# Redesigning a minibinder for a SnoaL-like protein

The target, a SnoaL-like protein from Mucilaginibacter: MTTQEIADKFVQHLQAGKFMDAIDDFYADDIVSHEMPGIPNERTEGKAAVRNKSAEWEASVQSINSAEVSDAQVAGNFFSISLKMDVTFKERGQMNIEEIAVYEVKNDKIVSDRFFYSMDM

The starting design, a 70-residue helical minibinder: SAEEEARRQYRSTRAEMEEFMRAQEEGEDLDELIAEFGGVSYRDLMFMMMYLKKKYPDVVREEEEAEARQ

Folding the sequences together gives this model.
């Protein structure tokens, strides 16, 4: 599959709210996931660890009040999306997520992801 | 009141962010800390702090000023 084909299918999963399936179907077993540089838990290694982190996050959510997932922008073996979410947690109230994510593709799987967002000002 | 709740949320979110920073400096298991905090990570706490600043700017400003005096 081309990077464009992988990106389109991955984005379709996210746009349908199938976040856990997207990890299961598209992430390489040895993926490395990256948050902003220097923050605690910036780096998560392995598909199992990424999946567990996502599952715990989903369990913490009371409602996703809105979500916007862009189409992919593709360059070589990389693609990017923007994501906006308004979320209410079961125990912590409401927050907004606004981020850009960049994905690296190798051997028809995502081998790395990186998330970019404004820091607390 | 909504402002009293926002103030409590600011203080708890700040304390948890500080606990993540301490745990990282001490080489502790941050995945275990995420589980202890009910599945939220440092980035979630950052988004919550930004949300509080946007929605309750006077409350956050007061809390930040109080911290600076300490």
């Amino acid at each position: 599959m081309t990077t464009q084909e992988i990106a389109d299918k991955f984005v379709q999963h996210l746009q349908a709210g199938k976040f856990m399936d997207a990890i299961d179907d598209f992430y390489a077993d040895d993926i490395v996931s990256h948050e902003m540089p220097g923050i605690p838990n910036e780096r998560t290694e392995g598909k199992a660890a990424v999946r567990n982190k996502s599952a715990e996050w989903e369990a913490s959510v009371q409602s996703i009040n809105s979500a916007e997932v862009s189409d992919a922008q593709v360059a070589g073996n990389f693609f990017s999306i923007s994501l906006k979410m308004d979320v209410t947690f079961k125990e912590r109230g409401q927050m907004n997520i606004e981020e850009i994510a960049v994905y690296e593709v190798k051997n028809d799987k995502i081998v790395s992801d990186r998330f970019f967002y404004s820091m607390d000002m | 009141s909504a402002e009293e709740e926002a103030r409590r949320q600011y203080r708890s979110t700040r304390a948890e962010m500080e606990e993540f920073m301490r745990a990282q400096e001490e080489g502790e298991d941050l995945d275990e800390l995420i589980a202890e905090f009910g599945g939220v990570s440092y980035r979630d706490l950052m988004f919550m702090m930004m949300y509080l600043k946007k929605k309750y700017p006077d409350v956050v400003r007061e809390e930040e000023e109080a911290e600076a005096r300490q």

The target site spans a helical face around Trp57, strands bearing Phe89 and Met95, and loops containing Pro40, Arg92 and Tyr117 to Met121. The binder's third helix lies against the strands and the last of these loops, while its first two helices reach Pro40 and Arg92. All structures and binding changes here are computed, not measured.

Each step mutates the current lead, the best design so far. Mutated residues are the binder's, and the partners they touch are the target's.

## Step 1

What follows from asparagine in place of Gln9, tyrosine in place of Phe20 and leucine in place of Met48? Gln9 grazes Gly93, Phe20 rests on Pro40, and Met48 lies against Phe89, Arg92 and Met95.

The modelled interaction gets stronger, and this becomes the current lead. Asn9 stays peripheral, Tyr20 keeps Pro40, and Leu48 adds Gln94 to its partners. Leucine may fit this largely nonpolar patch well, though the mutations share the credit.

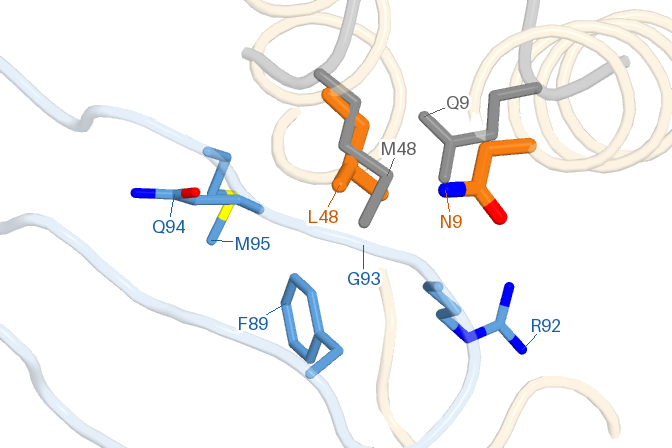
Leucine in place of Met48 and asparagine in place of Gln9 near target Phe89, Arg92 and Met95, with old side chains gray, new ones orange and target residues blue. Throughout, dashed lines are the polar contacts of just the one model drawn; the text goes by what most predictions agree on, which may be fewer bonds.

## Step 2

How does the design fare with phenylalanine in place of Ile34 and glutamine in place of Asp44? Ile34 touches Asn41, while Asp44 hydrogen-bonds to Trp57 and contacts Met95.

It ranks worse. Phe34 reaches target Lys53 and Glu56, and Gln44 still touches Trp57 but without the hydrogen bond, a plausible cost.

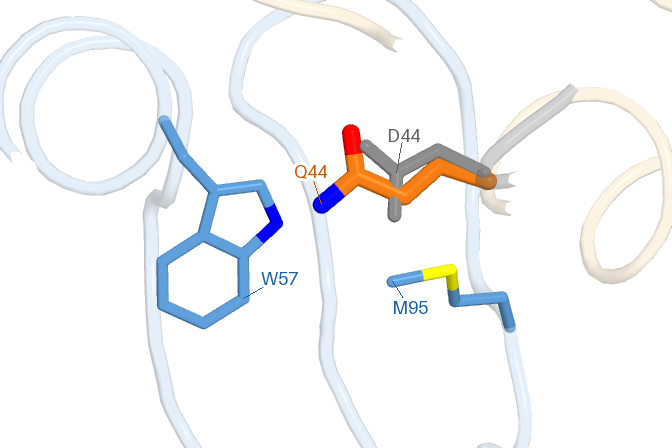
Glutamine in place of Asp44, beside target Trp57 and Met95.

## Step 3

What about aspartate in place of Glu16, leucine in place of Met21 and histidine in place of Gln24? Glu16 forms a salt bridge with Arg92, and the other two lean on Pro40.

The prediction is essentially unchanged, so the current lead stays. The salt bridge and both Pro40 contacts survive, suggesting some tolerance here.

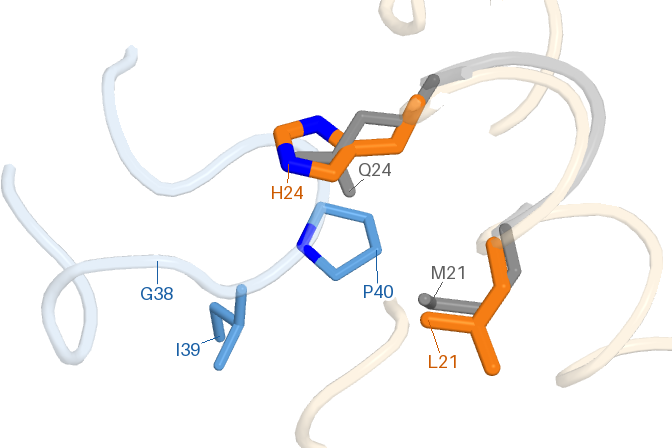
Histidine in place of Gln24 and leucine in place of Met21, near target Gly38 to Pro40.

## Step 4

What happens with threonine in place of Gln24, aspartate in place of Val40 and leucine in place of Met46? These contact, in order, Pro40, Arg92, and Met119 with Met121.

The design ranks far worse. Its placement on the target is too uncertain for contacts to explain why.

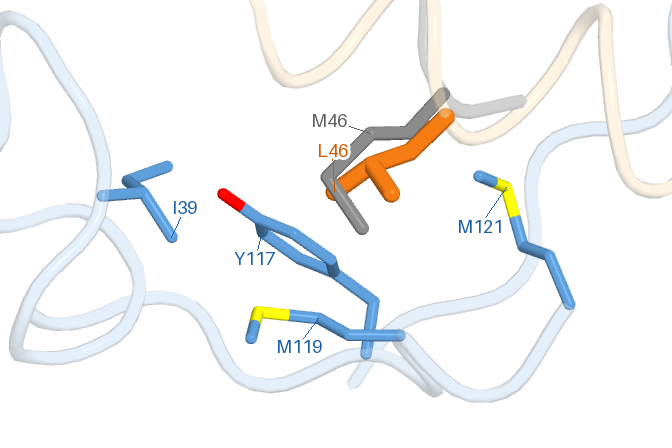
Leucine in place of Met46, with target Ile39, Tyr117, Met119 and Met121.

## Step 5

What comes of arginine in place of Glu16 and phenylalanine in place of Tyr20? Glu16 pairs with Arg92, and Tyr20 covers Pro40.

The modelled interaction gets much weaker. Phe20 still covers Pro40, but Arg16 sets a positive charge beside Arg92. Trading attraction for repulsion is the likely problem.

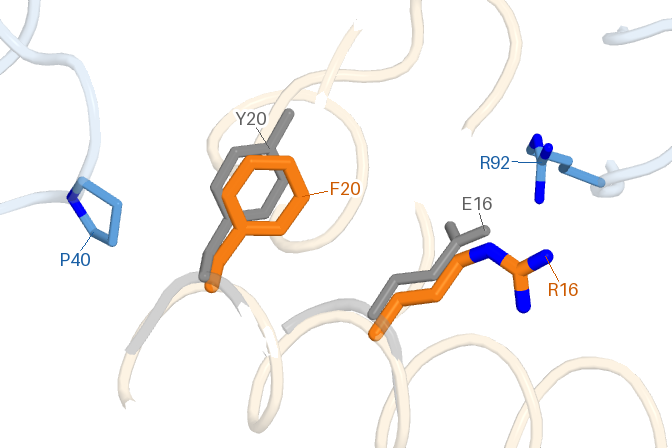
Phenylalanine in place of Tyr20 and arginine in place of Glu16, by target Pro40 and Arg92.

## Step 6

How do arginine in place of Gly39 and leucine in place of the binder's Lys53 perform? Gly39, in a loop, skims Glu56 and Trp57. Lys53 lies along Met121 and hydrogen-bonds to its backbone.

They come out behind in the prediction. Arg39 gains a salt bridge to Glu56, but Leu53 cannot make lysine's hydrogen bond, and binder Arg43 loses its bridge to Glu35. These losses may outweigh the gain.

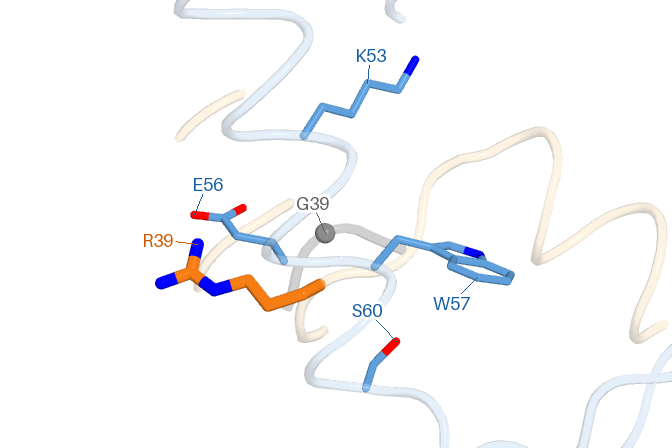
Arginine in place of Gly39, facing target Lys53, Glu56, Trp57 and Ser60.

## Step 7

What is the effect of lysine in place of Leu45 and isoleucine in place of Leu48? Leu45 brushes Arg92, and Leu48 meets Phe89, Arg92, Gln94 and Met95.

The pair is predicted to be harmless, but does not displace the current lead. Lys45 brings like charge near Arg92 and Ile48 keeps only Phe89, so the contacts do not explain the tie.

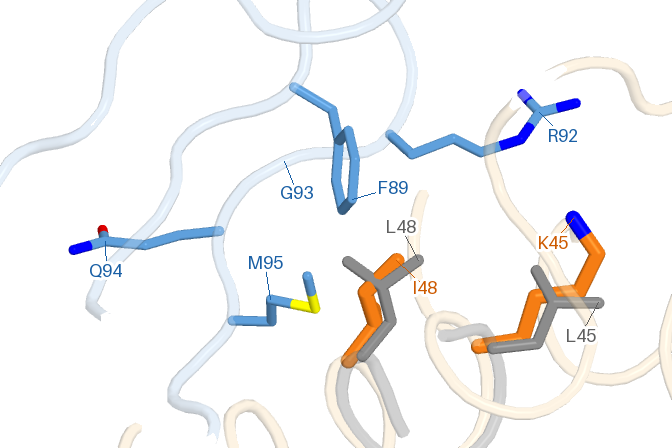
Isoleucine in place of Leu48 and lysine in place of Leu45, near target Phe89, Arg92 and Met95.

## Step 8

What results from phenylalanine in place of Ile34 with isoleucine in place of Met46? Ile34 touches Asn41, and Met46 sits against Met119 and Met121.

This is predicted to boost binding and becomes the current lead. Ile46 retains both methionines, Phe34 lies against target Lys53 and Glu56, and binder Asp31 gains a hydrogen bond to Asn41 and a salt bridge to that lysine. Fuller coverage of the target helix may help. Phe34 also appeared in step 2, which points to Gln44 as the liability there.

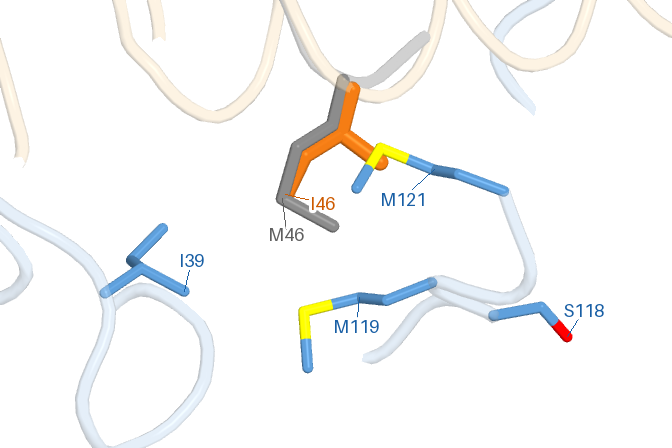
Isoleucine in place of Met46, among target Ile39, Ser118, Met119 and Met121.

## Step 9

Where do aspartate in place of Glu16 and glutamine in place of Met50 leave the design? Glu16 bridges to Arg92, while Met50 rests on Met119, Asp120 and Met121.

It ranks better and takes over as the current lead. Asp16 keeps the bridge, and Gln50 hydrogen-bonds to the backbone of Ser118 and Asp120. An amide plausibly suits this loop's exposed backbone, though neither mutation is tested alone.

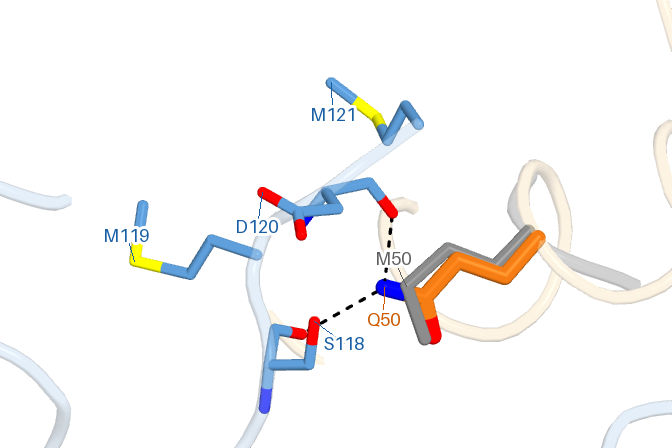
Glutamine in place of Met50, alongside target Ser118 to Met121.

## Step 10

What about tryptophan in place of Phe34 and asparagine in place of Asp44? Phe34 contacts target Lys53 and Glu56. Asp44 hydrogen-bonds to Trp57 and touches Phe89 and Met95.

The modelled interaction gets weaker. Trp34 keeps the same partners, but Asn44 loses the Trp57 bond. As in step 2, an amide seems a poor substitute for the carboxylate.

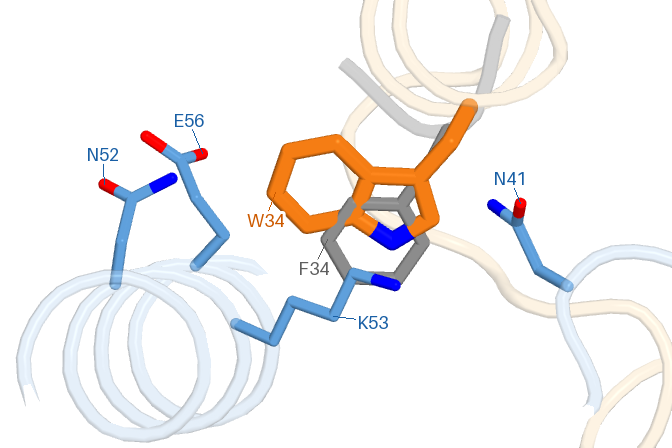
Tryptophan in place of Phe34, near target Asn41, Lys53 and Glu56.

## Step 11

What happens with arginine in place of Gly39 and glutamate in place of Lys54? Gly39 lies just within reach of Glu56, Trp57 and Ser60, and Lys54 hydrogen-bonds to Asn96.

The design falls far behind in the prediction. Glu54 loses that bond, Arg39 meets Glu56 without a salt bridge, and binder Phe34 slips off target Lys53. Either mutation could be responsible.

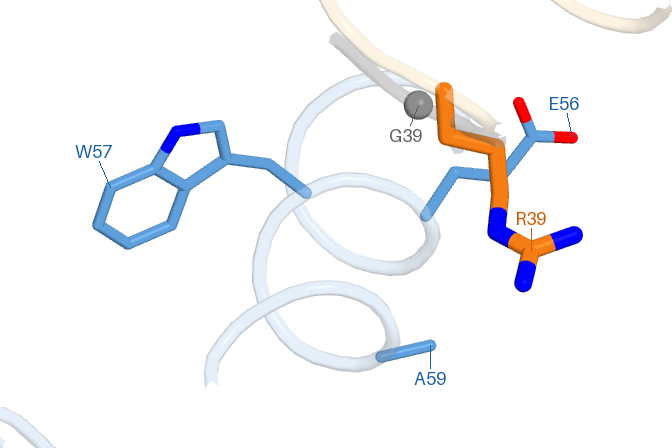
Arginine in place of Gly39, with target Glu56, Trp57 and Ala59.

## Step 12

How do glutamate in place of Phe37 and leucine in place of Tyr51 fare? Phe37's backbone hydrogen-bonds to Arg92. Tyr51 spans Gln94 to Asn96 and hydrogen-bonds to Gln94.

They are predicted to diminish binding. Glu37 adds a salt bridge to Arg92, but Leu51 loses the Gln94 bond and binder Arg43 loses its bridge to Glu35. Again, a new ion pair apparently fails to cover other losses.

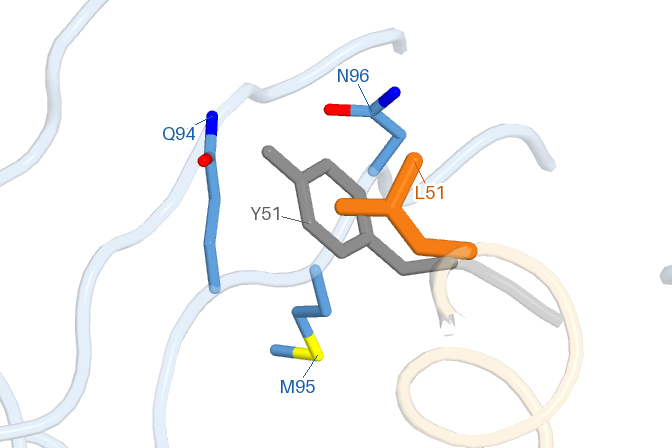
Leucine in place of Tyr51, over target Gln94, Met95 and Asn96.

## Step 13

What follows from methionine in place of Arg43 and phenylalanine in place of Leu48? Arg43 bridges to Glu35 and Glu99 and leans on Tyr117. Leu48 contacts Phe89, Arg92 and Met95.

The change is predicted to be very harmful. Phe48 keeps those partners and adds Gln94, while Met43 retains only Tyr117. Leaving two acidic residues without their positive partner is the likeliest cause.

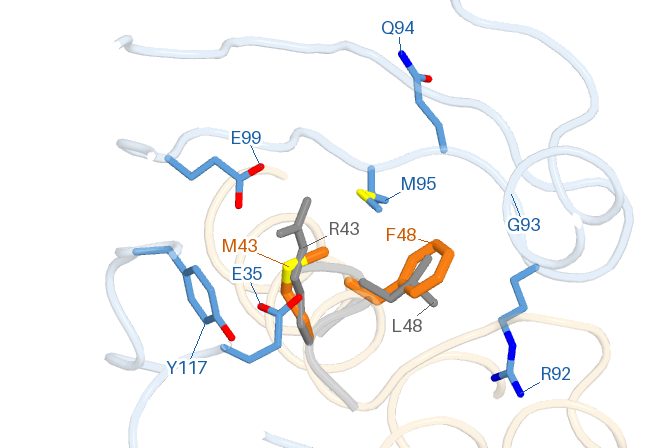
Phenylalanine in place of Leu48 and methionine in place of Arg43, with target Glu35, Arg92, Met95, Glu99 and Tyr117.

## Step 14

What comes of serine in place of Gly39 and histidine in place of Gln50? Gly39 grazes the Trp57 helix, and Gln50 bonds to the backbone of Ser118 and Asp120.

The design ranks far worse. His50 preserves both bonds and Ser39 touches Glu56, yet binder Gln24, Val40 and Tyr51 each lose a contact. Perhaps the loop needs glycine's small size or flexibility to seat the binder.

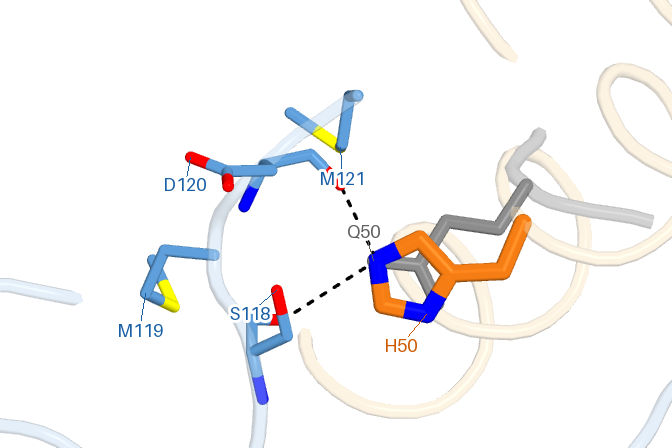
Histidine in place of Gln50, beside target Ser118 to Met121.

## Step 15

What results from glutamate in place of Asp31, aspartate in place of Gly39 and phenylalanine in place of Asp44? Asp31 bonds to target Asn41 and Lys53, Gly39 skims the Trp57 helix, and Asp44 hydrogen-bonds to Trp57.

Predicted binding drops sharply. Asp39 bridges to Arg92 and Phe44 meets Trp57, Met95 and Ile97, but the polar bonds from positions 31 and 44 vanish. Those losses, or giving up the glycine, probably dominate.

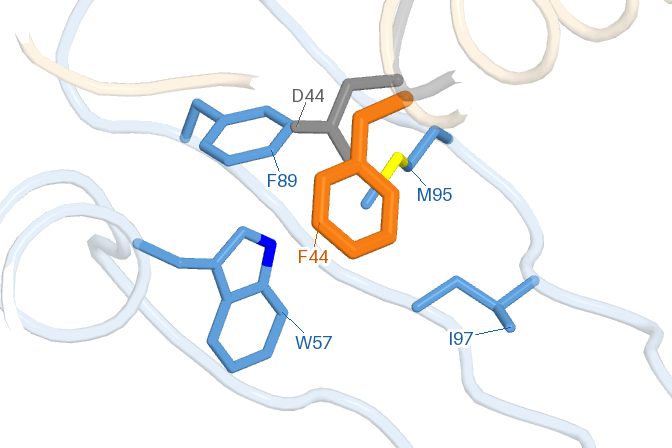
Phenylalanine in place of Asp44, among target Trp57, Phe89, Met95 and Ile97.

## Step 16

How about methionine in place of Asp16 and lysine in place of Gln50? Asp16 pairs with Arg92, and Gln50 holds the backbone of Ser118 and Asp120.

The modelled interaction weakens. Met16 touches Arg92 without a salt bridge, and Lys50 bonds only to Ser118. Both losses may contribute.

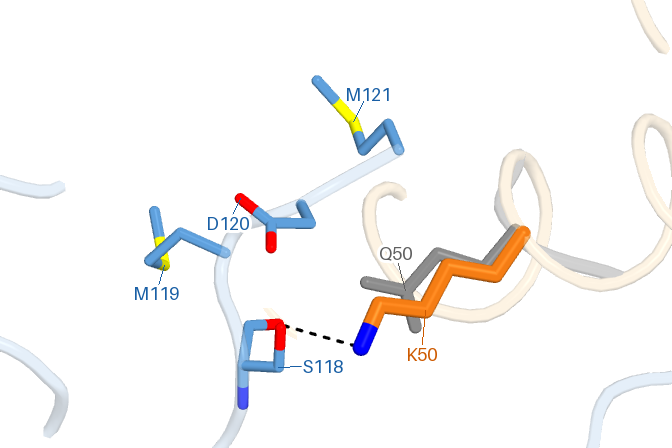
Lysine in place of Gln50, next to target Ser118 to Met121.

## Step 17

What is the effect of glutamate in place of Phe34 and proline in place of Ala35? Phe34 lies on target Lys53 and Glu56, and Ala35 only brushes Glu56.

The pair comes out behind in the prediction, although Glu34 bonds to Asn41 and bridges to target Lys53. The ring's packing may be worth more, or proline may disturb the binder's second helix.

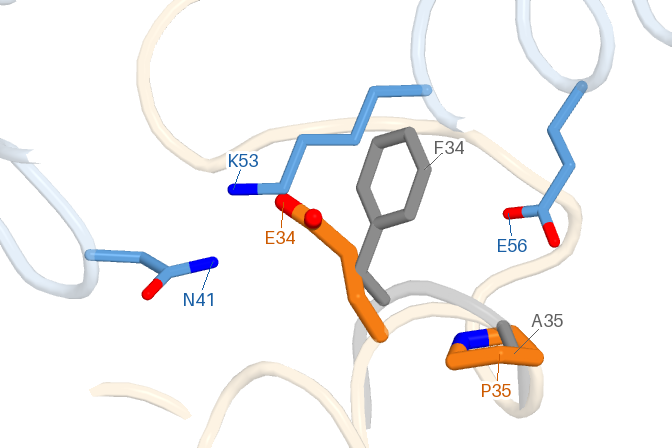
Glutamate in place of Phe34 and proline in place of Ala35, near target Asn41, Lys53 and Glu56.

## Step 18

What happens with alanine in place of Leu48 and glutamate in place of Asp58? Leu48 contacts Phe89, Arg92 and Met95, while Asp58 has no lasting partner.

The design ranks worse. Glu58 also stays clear of the target, and Ala48 scarcely reaches Gln94 and Met95, probably leaving the patch underfilled.

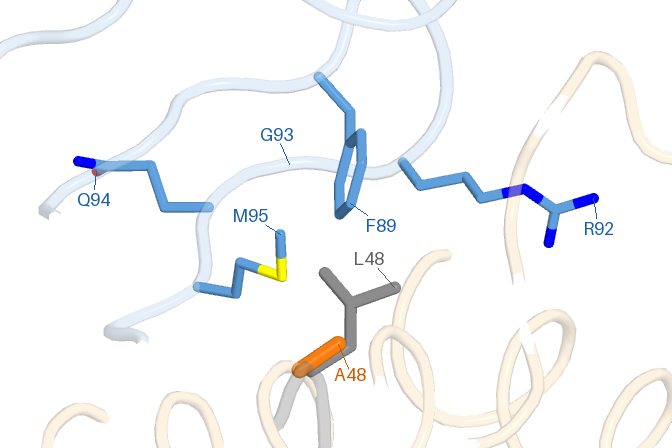
Alanine in place of Leu48, with target Phe89, Arg92, Gln94 and Met95.

## What this target wants

The best design comes from step 9 and carries Asn9, Asp16, Tyr20, Phe34, Ile46, Leu48 and Gln50. It ranks far better than the start, with a confidently predicted interface.

Its sequence: SAEEEARRNYRSTRADMEEYMRAQEEGEDLDELFAEFGGVSYRDLIFLMQYLKKKYPDVVREEEEAEARQ

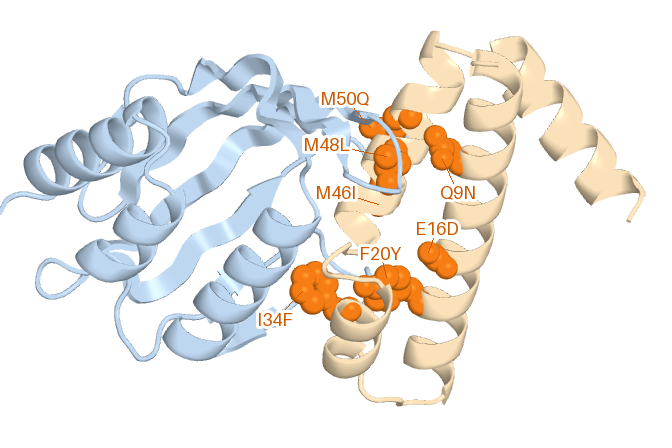
The final complex, with the target pale blue, the binder pale orange and side chains that differ from the start as orange spheres.

Because mutations came in groups, preferences at single positions are inferences. The predictions favor nonpolar packing along the binder's third helix: Ile46 on target Met119 and Met121, Phe47 on Met95, Ile97 and Tyr117, and a medium-sized side chain such as Leu48 on Phe89 and Met95. Elsewhere, they favor rings at binder positions 20 and 34, against Pro40 and the target helix.

They also favor matched polar partners: an acid at position 16 for Arg92, Asp31 for target Asn41 and Lys53, Arg43 for Glu35 and Glu99, Asp44 for Trp57, and Gln50 for the backbone of Ser118 and Asp120. The binder's Tyr51, Lys53 and Lys54 add hydrogen bonds to Gln94, Met121 and Asn96.

The predictions argue against removing the charge at binder positions 16, 43 or 44, replacing Gly39, shrinking Leu48 to alanine, or gaining a new salt bridge at the expense of established contacts.